# Reshaping a minibinder for a Pannonibacter protein

Our target was a Pannonibacter protein annotated as signal recognition particle, and the sequence we used may be just one domain of it. The site was a helical surface, with hydrophobic side chains and small alanines set among polar residues.

Here is the target: MRLFRVCLIVAGAMTAGAGAHAQGALDSMRKAQQLADVLGSEAACGLTYDQEAISAYIDKAIPADDMSFTSNLNMFVSATEFQLQGMSTSAKTAHCTQVRRVAKSFGFLKG

And here is the starting design, a 66-residue minibinder: SDSDAETALILLELKRLKRIIRQIIKPLKARFKGSNDGSPGSQAEQLVKQFERLLKQLEALEEELS

The predicted pose of the binder on its target:
Amino acid sequence: MRLFRVCLIVAGAMTAGAGAHAQGALDSMRKAQQLADVLGSEAACGLTYDQEAISAYIDKAIPADDMSFTSNLNMFVSATEFQLQGMSTSAKTAHCTQVRRVAKSFGFLKG
Amino acid sequence: SDSDAETALILLELKRLKRIIRQIIKPLKARFKGSNDGSPGSQAEQLVKQFERLLKQLEALEEELS
Repeated sequence: MRLFRVCLIVAGAMTAGAGAHAQGALDSMRKAQQLADVLGSEAACGLTYDQEAISAYIDKAIPADDMSFTSNLNMFVSATEFQLQGMSTSAKTAHCTQVRRVAKSFGFLKG
Repeated sequence: SDSDAETALILLELKRLKRIIRQIIKPLKARFKGSNDGSPGSQAEQLVKQFERLLKQLEALEEELS
């Protein structure tokens, strides 16, 4: 009876650990992609972000031991910048209007 | 149960991210594929290679969970 309870606990922890690992890696990539949509639009939309606000957001949202986040972020930022180069003027205007709203809600815009 | 529901959510997020990455790759490939002027590998080509590696990582993760 005692060994059976210990085995069940260990098995449950192993199953949750595998799912947690996969979720952690995916979560880091998703956050990098979402943030990159906003950060990669800064130059093309004529915006100027508060760099300390960006740093504070990352410190709060991304685990300190996530070693892949910055690399993934830079990759997605480059993709966003490239996509904006291919947009029509009207598509870029619509995009930048929305980006300005999102950047303001994140606190990246001083004014 | 709870574990199965959690795995299903992770797989759904993987599929969504894979779709986003494929939508990034498509116009990048079209851009440098159409420029057959002999230019060396561009930033677009390097980005495609990086995103294709990321797709392989996501596919391996998806296969592990399936």

Every structure was computed, and every gain or loss in binding was predicted rather than measured.

The binder met the target with two helices. From the first, L14 and L17 reached the target's L26, I21 and I24 its F76, and L28 and R31 its F82. From the second, F51 and L54 lay against the target's M75 and F76. Each trial made its swaps in the best design so far, which we'll call the baseline.

## Trial 1: L28E/F51G

L28E/F51G gave a far poorer predicted binder. The binder's L28 had rested against the target's F82, while its F51 covered M75, F76 and A79. After the swaps, the model could not place the binder reliably. Putting a charge beside an aromatic ring and deleting a large hydrophobic side chain could each have done the damage.

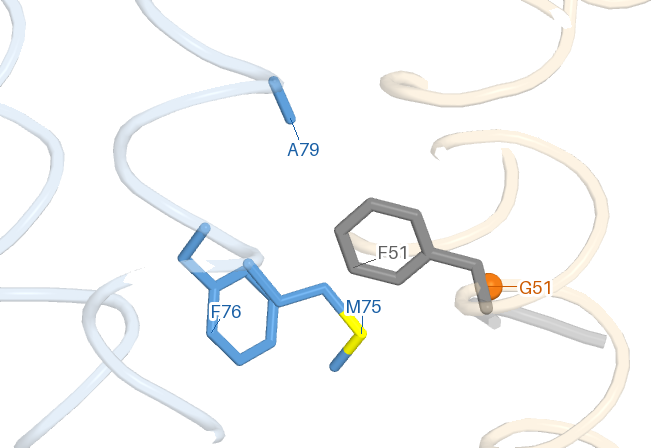
F51G near the target's M75, F76 and A79, with the variant laid onto the earlier pose; in close-ups, old side chains are gray, new ones orange and target residues blue. Each close-up shows one of several predicted models, with close polar atoms joined by dashes; the text counts only contacts that most of the models share.

## Trial 2: R31M/F51D

With R31M/F51D, the design was much less likely to bind, by the model. Again there was no trustworthy pose. The binder's R31 had lain against the target's F82, and methionine removed its charge. Aspartate at 51 offered a carboxylate to the nonpolar M75, F76 and A79. Both designs lacking F51 had now suffered, suggesting that this patch needed hydrophobic cover, though neither isolated the position.

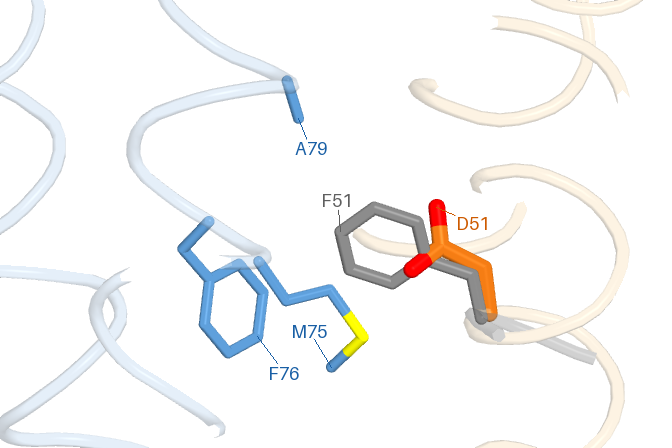
F51D beside the target's M75, F76 and A79, with the variant laid onto the earlier pose.

## Trial 3: K56A/E64P

K56A/E64P was expected to be a stronger binder, and it became the baseline. Neither of the original side chains had held on to the target, and A56 didn't either. P64, however, met the target's A18. Nearby, the binder's L61 picked up A25, while its L65 left A22. Proline tends to disrupt a helix, but this close to the chain's end it may have cost little while offering a nonpolar surface to alanine.

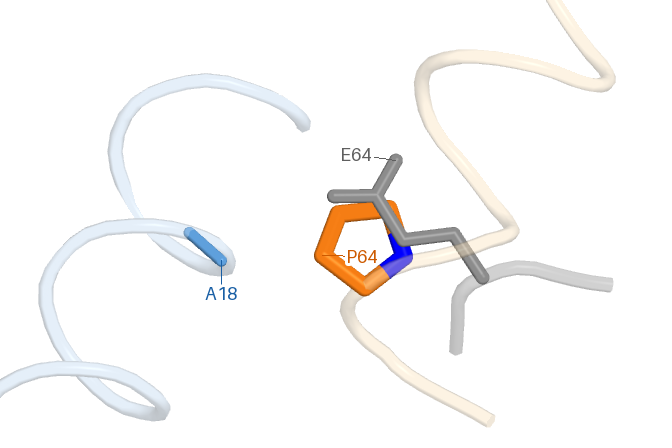
E64P and the target's A18.

## Trial 4: E13S/L47Y

Next came E13S/L47Y, a much poorer predicted binder. Serine at 13 still touched the target's L26, as glutamate had. The binder's L47 had spanned M75, S78, A79 and F82, whereas tyrosine kept only S78, to which it made a hydrogen bond. The binder's I10 also lost G19 and its A44 lost F82, although other contacts appeared at the target's M29 and Q33. One hydrogen bond was perhaps poor compensation for broad hydrophobic contact.

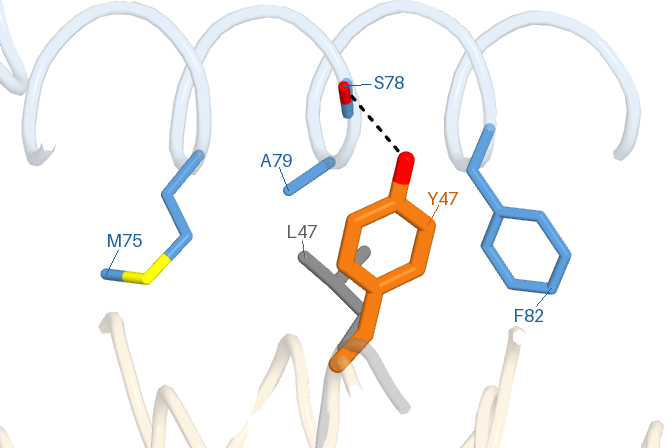
L47Y with the target's M75, S78, A79 and F82.

## Trial 5: I21K/R31D/P64K/L65Q

The model made I21K/R31D/P64K/L65Q far less likely to bind. In the baseline, the binder's I21 had touched the target's F76, R31 had touched F82, and P64 and L65 had shared A18. All those partners were nonpolar, and every replacement was charged or polar. That mismatch was a plausible cause, but with no dependable pose we couldn't single out a swap.

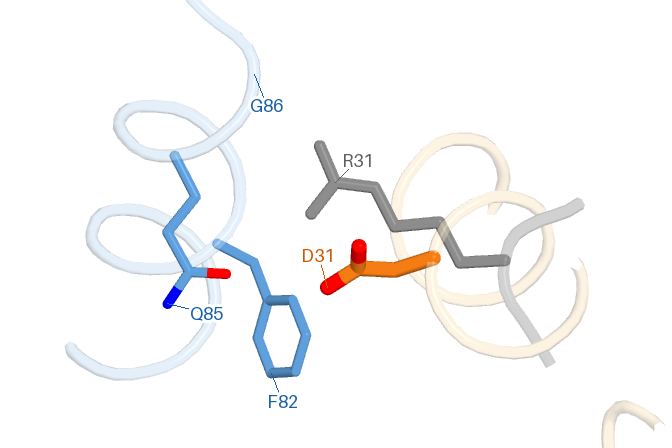
R31D near the target's F82, Q85 and G86, with the variant laid onto the earlier pose.

## Trial 6: I10F/E13W

For I10F/E13W, the expectation was a much weaker binder. The binder's I10 had fitted against the target's G19 and Q23, and its E13 against L26. With aromatic rings at both positions, the model found no convincing arrangement. Glycine lets a neighbouring helix come very close, so the rings may simply have been too bulky.

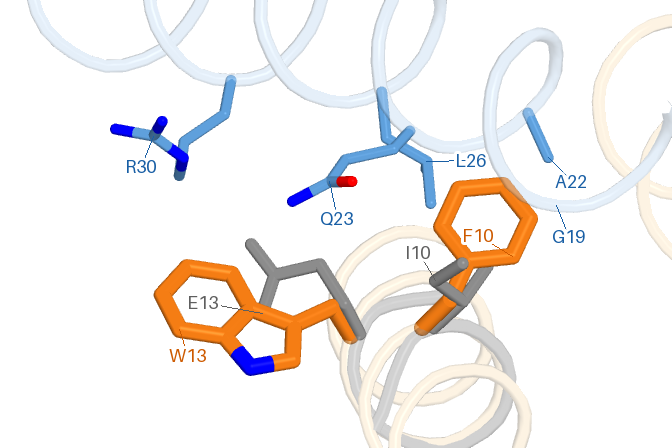
I10F/E13W by the target's G19, A22, Q23, L26 and R30, with the variant laid onto the earlier pose.

## Trial 7: T7I/L28V

T7I/L28V turned out to be a far poorer predicted binder. Yet position 7 only grazed the target's T15 before and after, and valine at 28 still reached F82. The one contact lost was between the binder's L47 and the target's M75. Valine is shorter than leucine and less comfortable in a helix, but the contacts did not explain so large a drop.

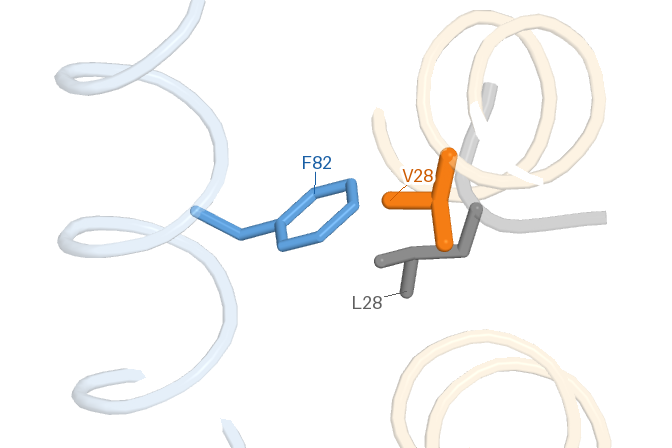
L28V and the target's F82.

## Trial 8: I21F/P40F/A44M/L54G

With I21F/P40F/A44M/L54G, we had a design expected to be a far weaker binder. Some contacts actually grew: the binder's F21 added the target's M29 and M75 to F76, F40 settled against F82, and M44 stayed on F82. But glycine at 54 gave up M29, M75 and F76, and the binder's L17 lost M29. Extra bulk elsewhere apparently could not make up for a missing side chain and a more flexible helix.

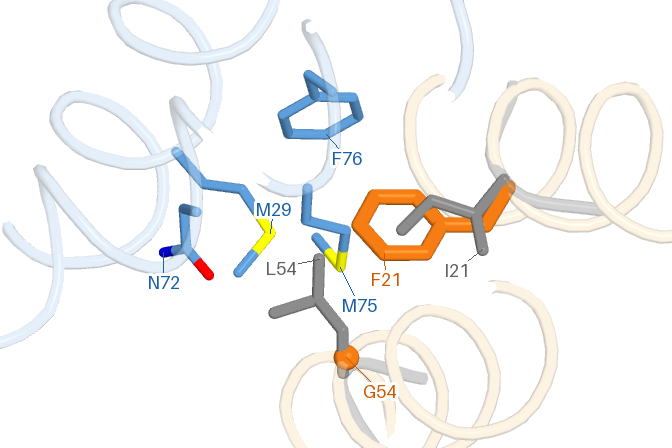
I21F/L54G with the target's M29, N72, M75 and F76.

## Trial 9: E13L/P40V

E13L/P40V was much less likely to bind, by the model. You might expect leucine at 13 to suit the target's L26, but it lost that contact, and V40 lost proline's faint touch on F82. The binder's R31 gained a hydrogen bond to Q85, while its L61 came away from A25, and P64 and L65 from A18. Such distant losses suggested that the whole binder had shifted.

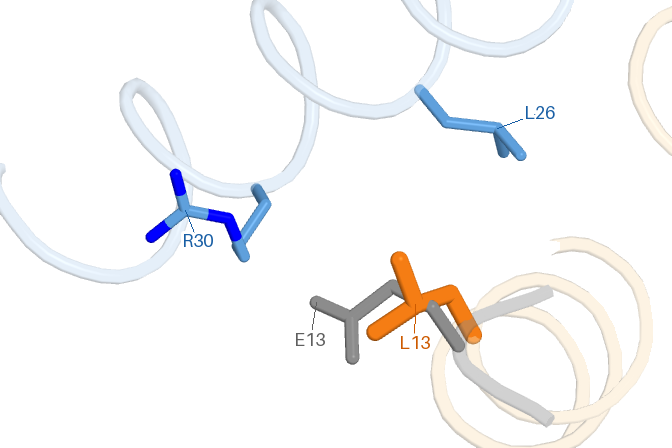
L13 in place of E13, with the target's L26 and R30.

## Trial 10: S3F/I24R/R31N/L65M

A poorer predicted binder came from S3F/I24R/R31N/L65M. The binder's F3 newly reached the target's T15, M65 added G19 to A18, and N31 stayed against F82. At 24, isoleucine's contacts with F76 and A79 gave way to arginine's salt bridge with D37 and hydrogen bonds to T80 and Q83. The binder's L47 also lost M75. Polar groups must shed water to pair up, so the new bonds may not have repaid the lost hydrophobic contact.

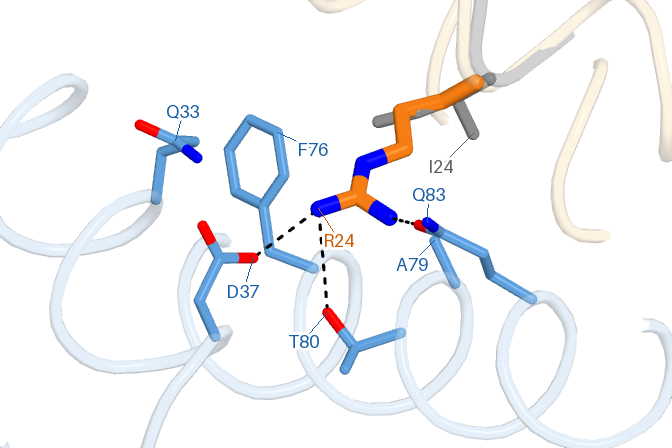
I24R among the target's Q33, D37, F76, A79, T80 and Q83.

## Trial 11: E13Q/I21G

E13Q/I21G was expected to be a much weaker binder. Glutamine at 13 kept the target's L26, but glycine at 21 no longer reached F76, and the binder's L47 slipped off M75. Glycine may have loosened the helix. Charge may have mattered too: the binder's E13 had formed a salt bridge with the target's R30 in the starting design, though not a persistent one in this baseline.

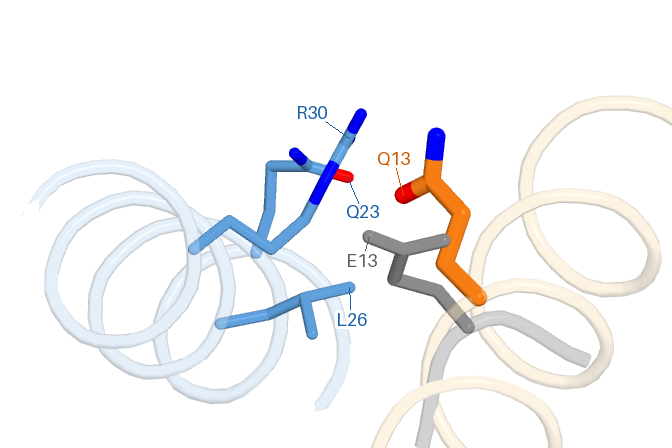
E13Q with the target's Q23, L26 and R30.

## Trial 12: Q43K/L54R

Q43K/L54R made a better predicted binder, and we carried both swaps forward into a new baseline. At 43, lysine lost glutamine's slight contact with the target's F82. At 54, arginine gave up F76 but kept M29 and M75, and added hydrogen bonds to S71 and N72. The binder's R31 also gained a hydrogen bond to Q85. Unlike glycine earlier, arginine probably suited position 54 because its long stem covered the methionines while its tip reached polar partners.

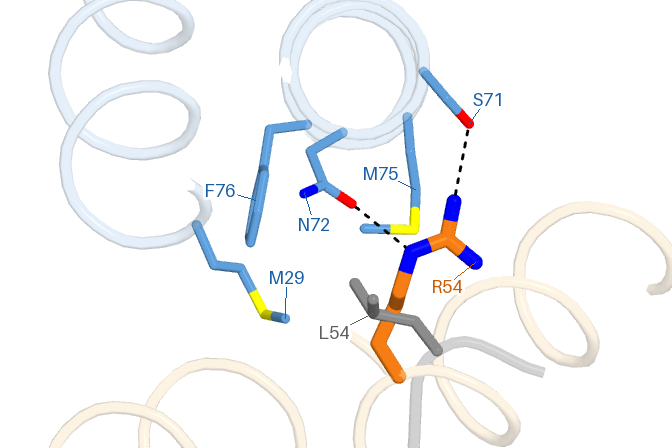
L54R with the target's M29, S71, N72, M75 and F76.

## Trial 13: R31M/L47G

By the model, R31M/L47G was far less likely to bind. Methionine at 31 stayed against the target's F82 but could not keep the hydrogen bond to Q85. Glycine at 47 abandoned M75 and S78. Elsewhere, the binder's I10 lost Q23, while its L17 gained Q33 and its P27 gained F82. Those additions seemingly did not offset the losses.

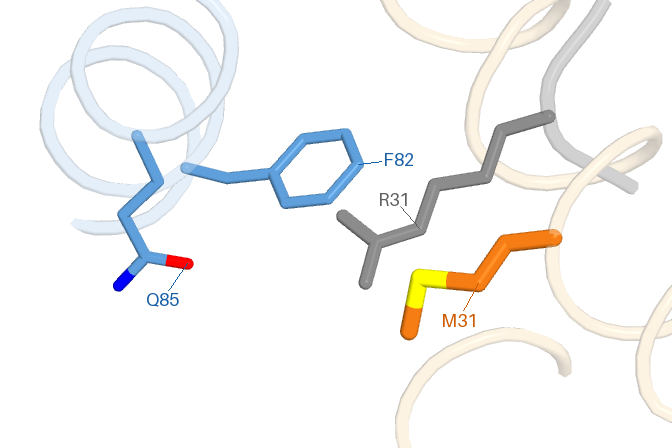
R31M beside the target's F82 and Q85.

## Trial 14: L17M/P40N/L61Y/P64A

L17M/P40N/L61Y/P64A was more likely to bind, by the model, and took over as the baseline. The binder's M17 kept the target's L26 and M29 and extended to R30. Y61 covered H21, A22 and A25, just as leucine had, while A64 only brushed A18 and position 40 stayed clear of the target. The binder's L65 gained G19, and its I21 lost F76. Methionine's reach, tyrosine's broad face or a more regular helix end could each have helped.

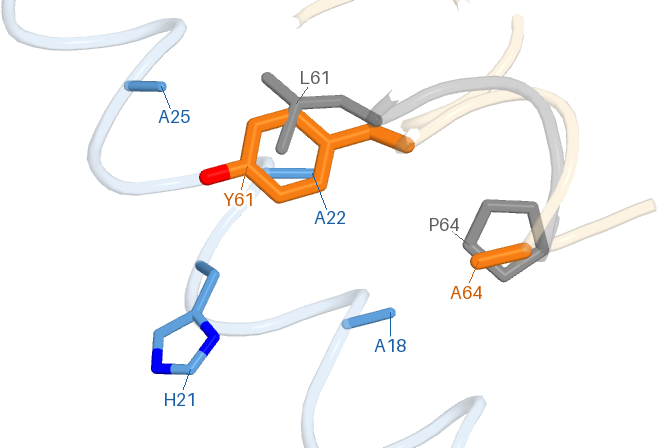
L61Y/P64A with the target's A18, H21, A22 and A25.

## Trial 15: I20R/L28D/L47F/Y61L

I20R/L28D/L47F/Y61L gave a much poorer predicted binder. The binder's R20 made fuller contact with the target's Q33, and F47 added A79 to S78. But D28 hardly reached F82, L61 kept A22 while losing H21 and A25, and the binder's L65 lost G19. Both ends of the interface seemed to have loosened. Since leucine at 61 had covered the same residues as tyrosine in the previous baseline, we couldn't simply blame that reversal.

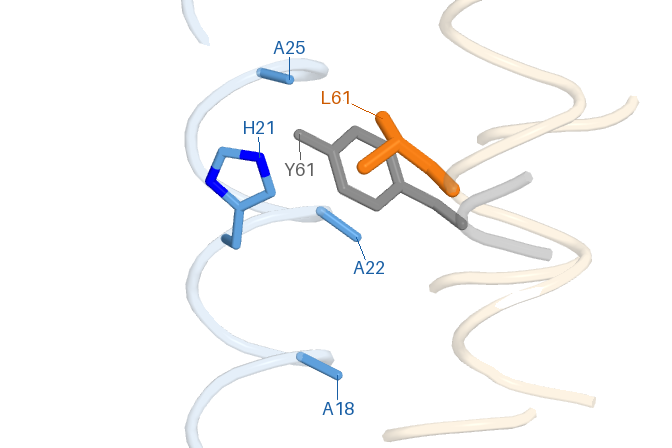
Y61L with the target's A18, H21, A22 and A25.

## Trial 16: L14I/A44L

L14I/A44L was about as good a predicted binder as the baseline, which stayed in place. Isoleucine at 14 preserved the contact with the target's L26. Leucine at 44 turned a glancing contact with F82 into a fuller one. The swaps may both have been neutral, or their effects may have cancelled.

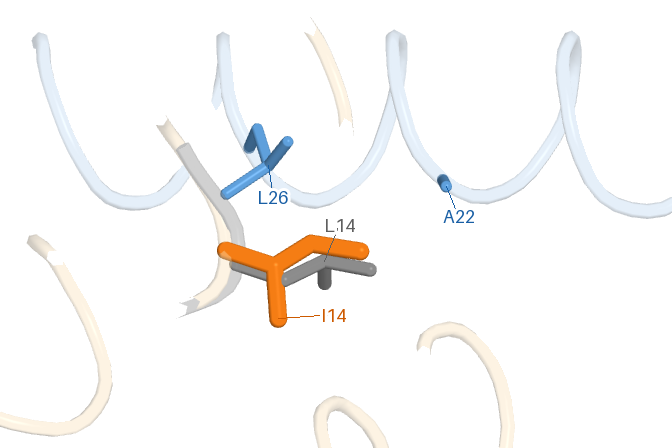
L14I with the target's A22 and L26.

## What this target wants from a binder

The best design overall came from trial 14. It was a far better predicted binder than the start, with a confidently modelled interface, and it carried L17M/P40N/Q43K/L54R/K56A/L61Y/E64A.

Here is its sequence: SDSDAETALILLELKRMKRIIRQIIKPLKARFKGSNDGSNGSKAEQLVKQFERRLAQLEAYEEALS

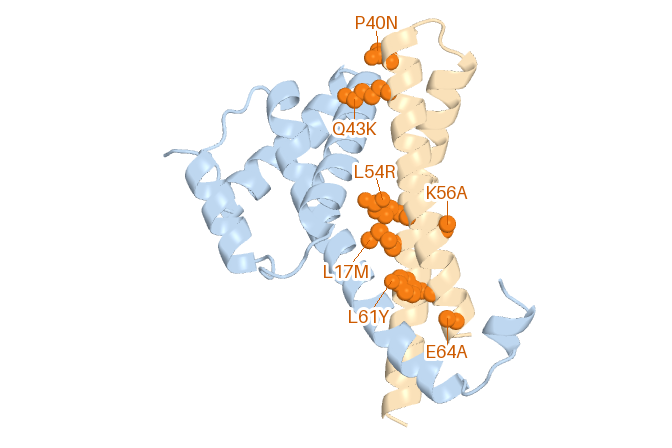
The whole final complex, with the target pale blue, the binder pale orange and side chains that differ from the start as orange spheres.

Because swaps always came in groups, our lessons about single positions are inferences. The predictions favored a hydrophobic centre, with the binder's F51 and I24 over the target's F76 and A79, and F51 also on M75. They favored leucine at 47 by the target's S78, and L28 with R31 against its F82. At 54, they favored a long side chain with a polar tip, arginine, bridging the target's M29 and M75 to S71 and N72.

Toward the other end, the preferred design put leucine at 14 on the target's L26, with isoleucine apparently tolerated, and methionine at 17 across L26, M29 and R30. The binder's L58 covered M29, Y61 lay over H21, A22 and A25, and I10 and L65 met G19. Every design that replaced the binder's E13 or I21 was a far poorer predicted binder, so both looked worth keeping.

The predictions argued against glycine in the interface helices, acidic side chains at 28 or 51, and large rings at 10 and 13 together. They favored polar bonds added alongside hydrophobic contact, as at 54, over polar bonds that replaced it, as at 24.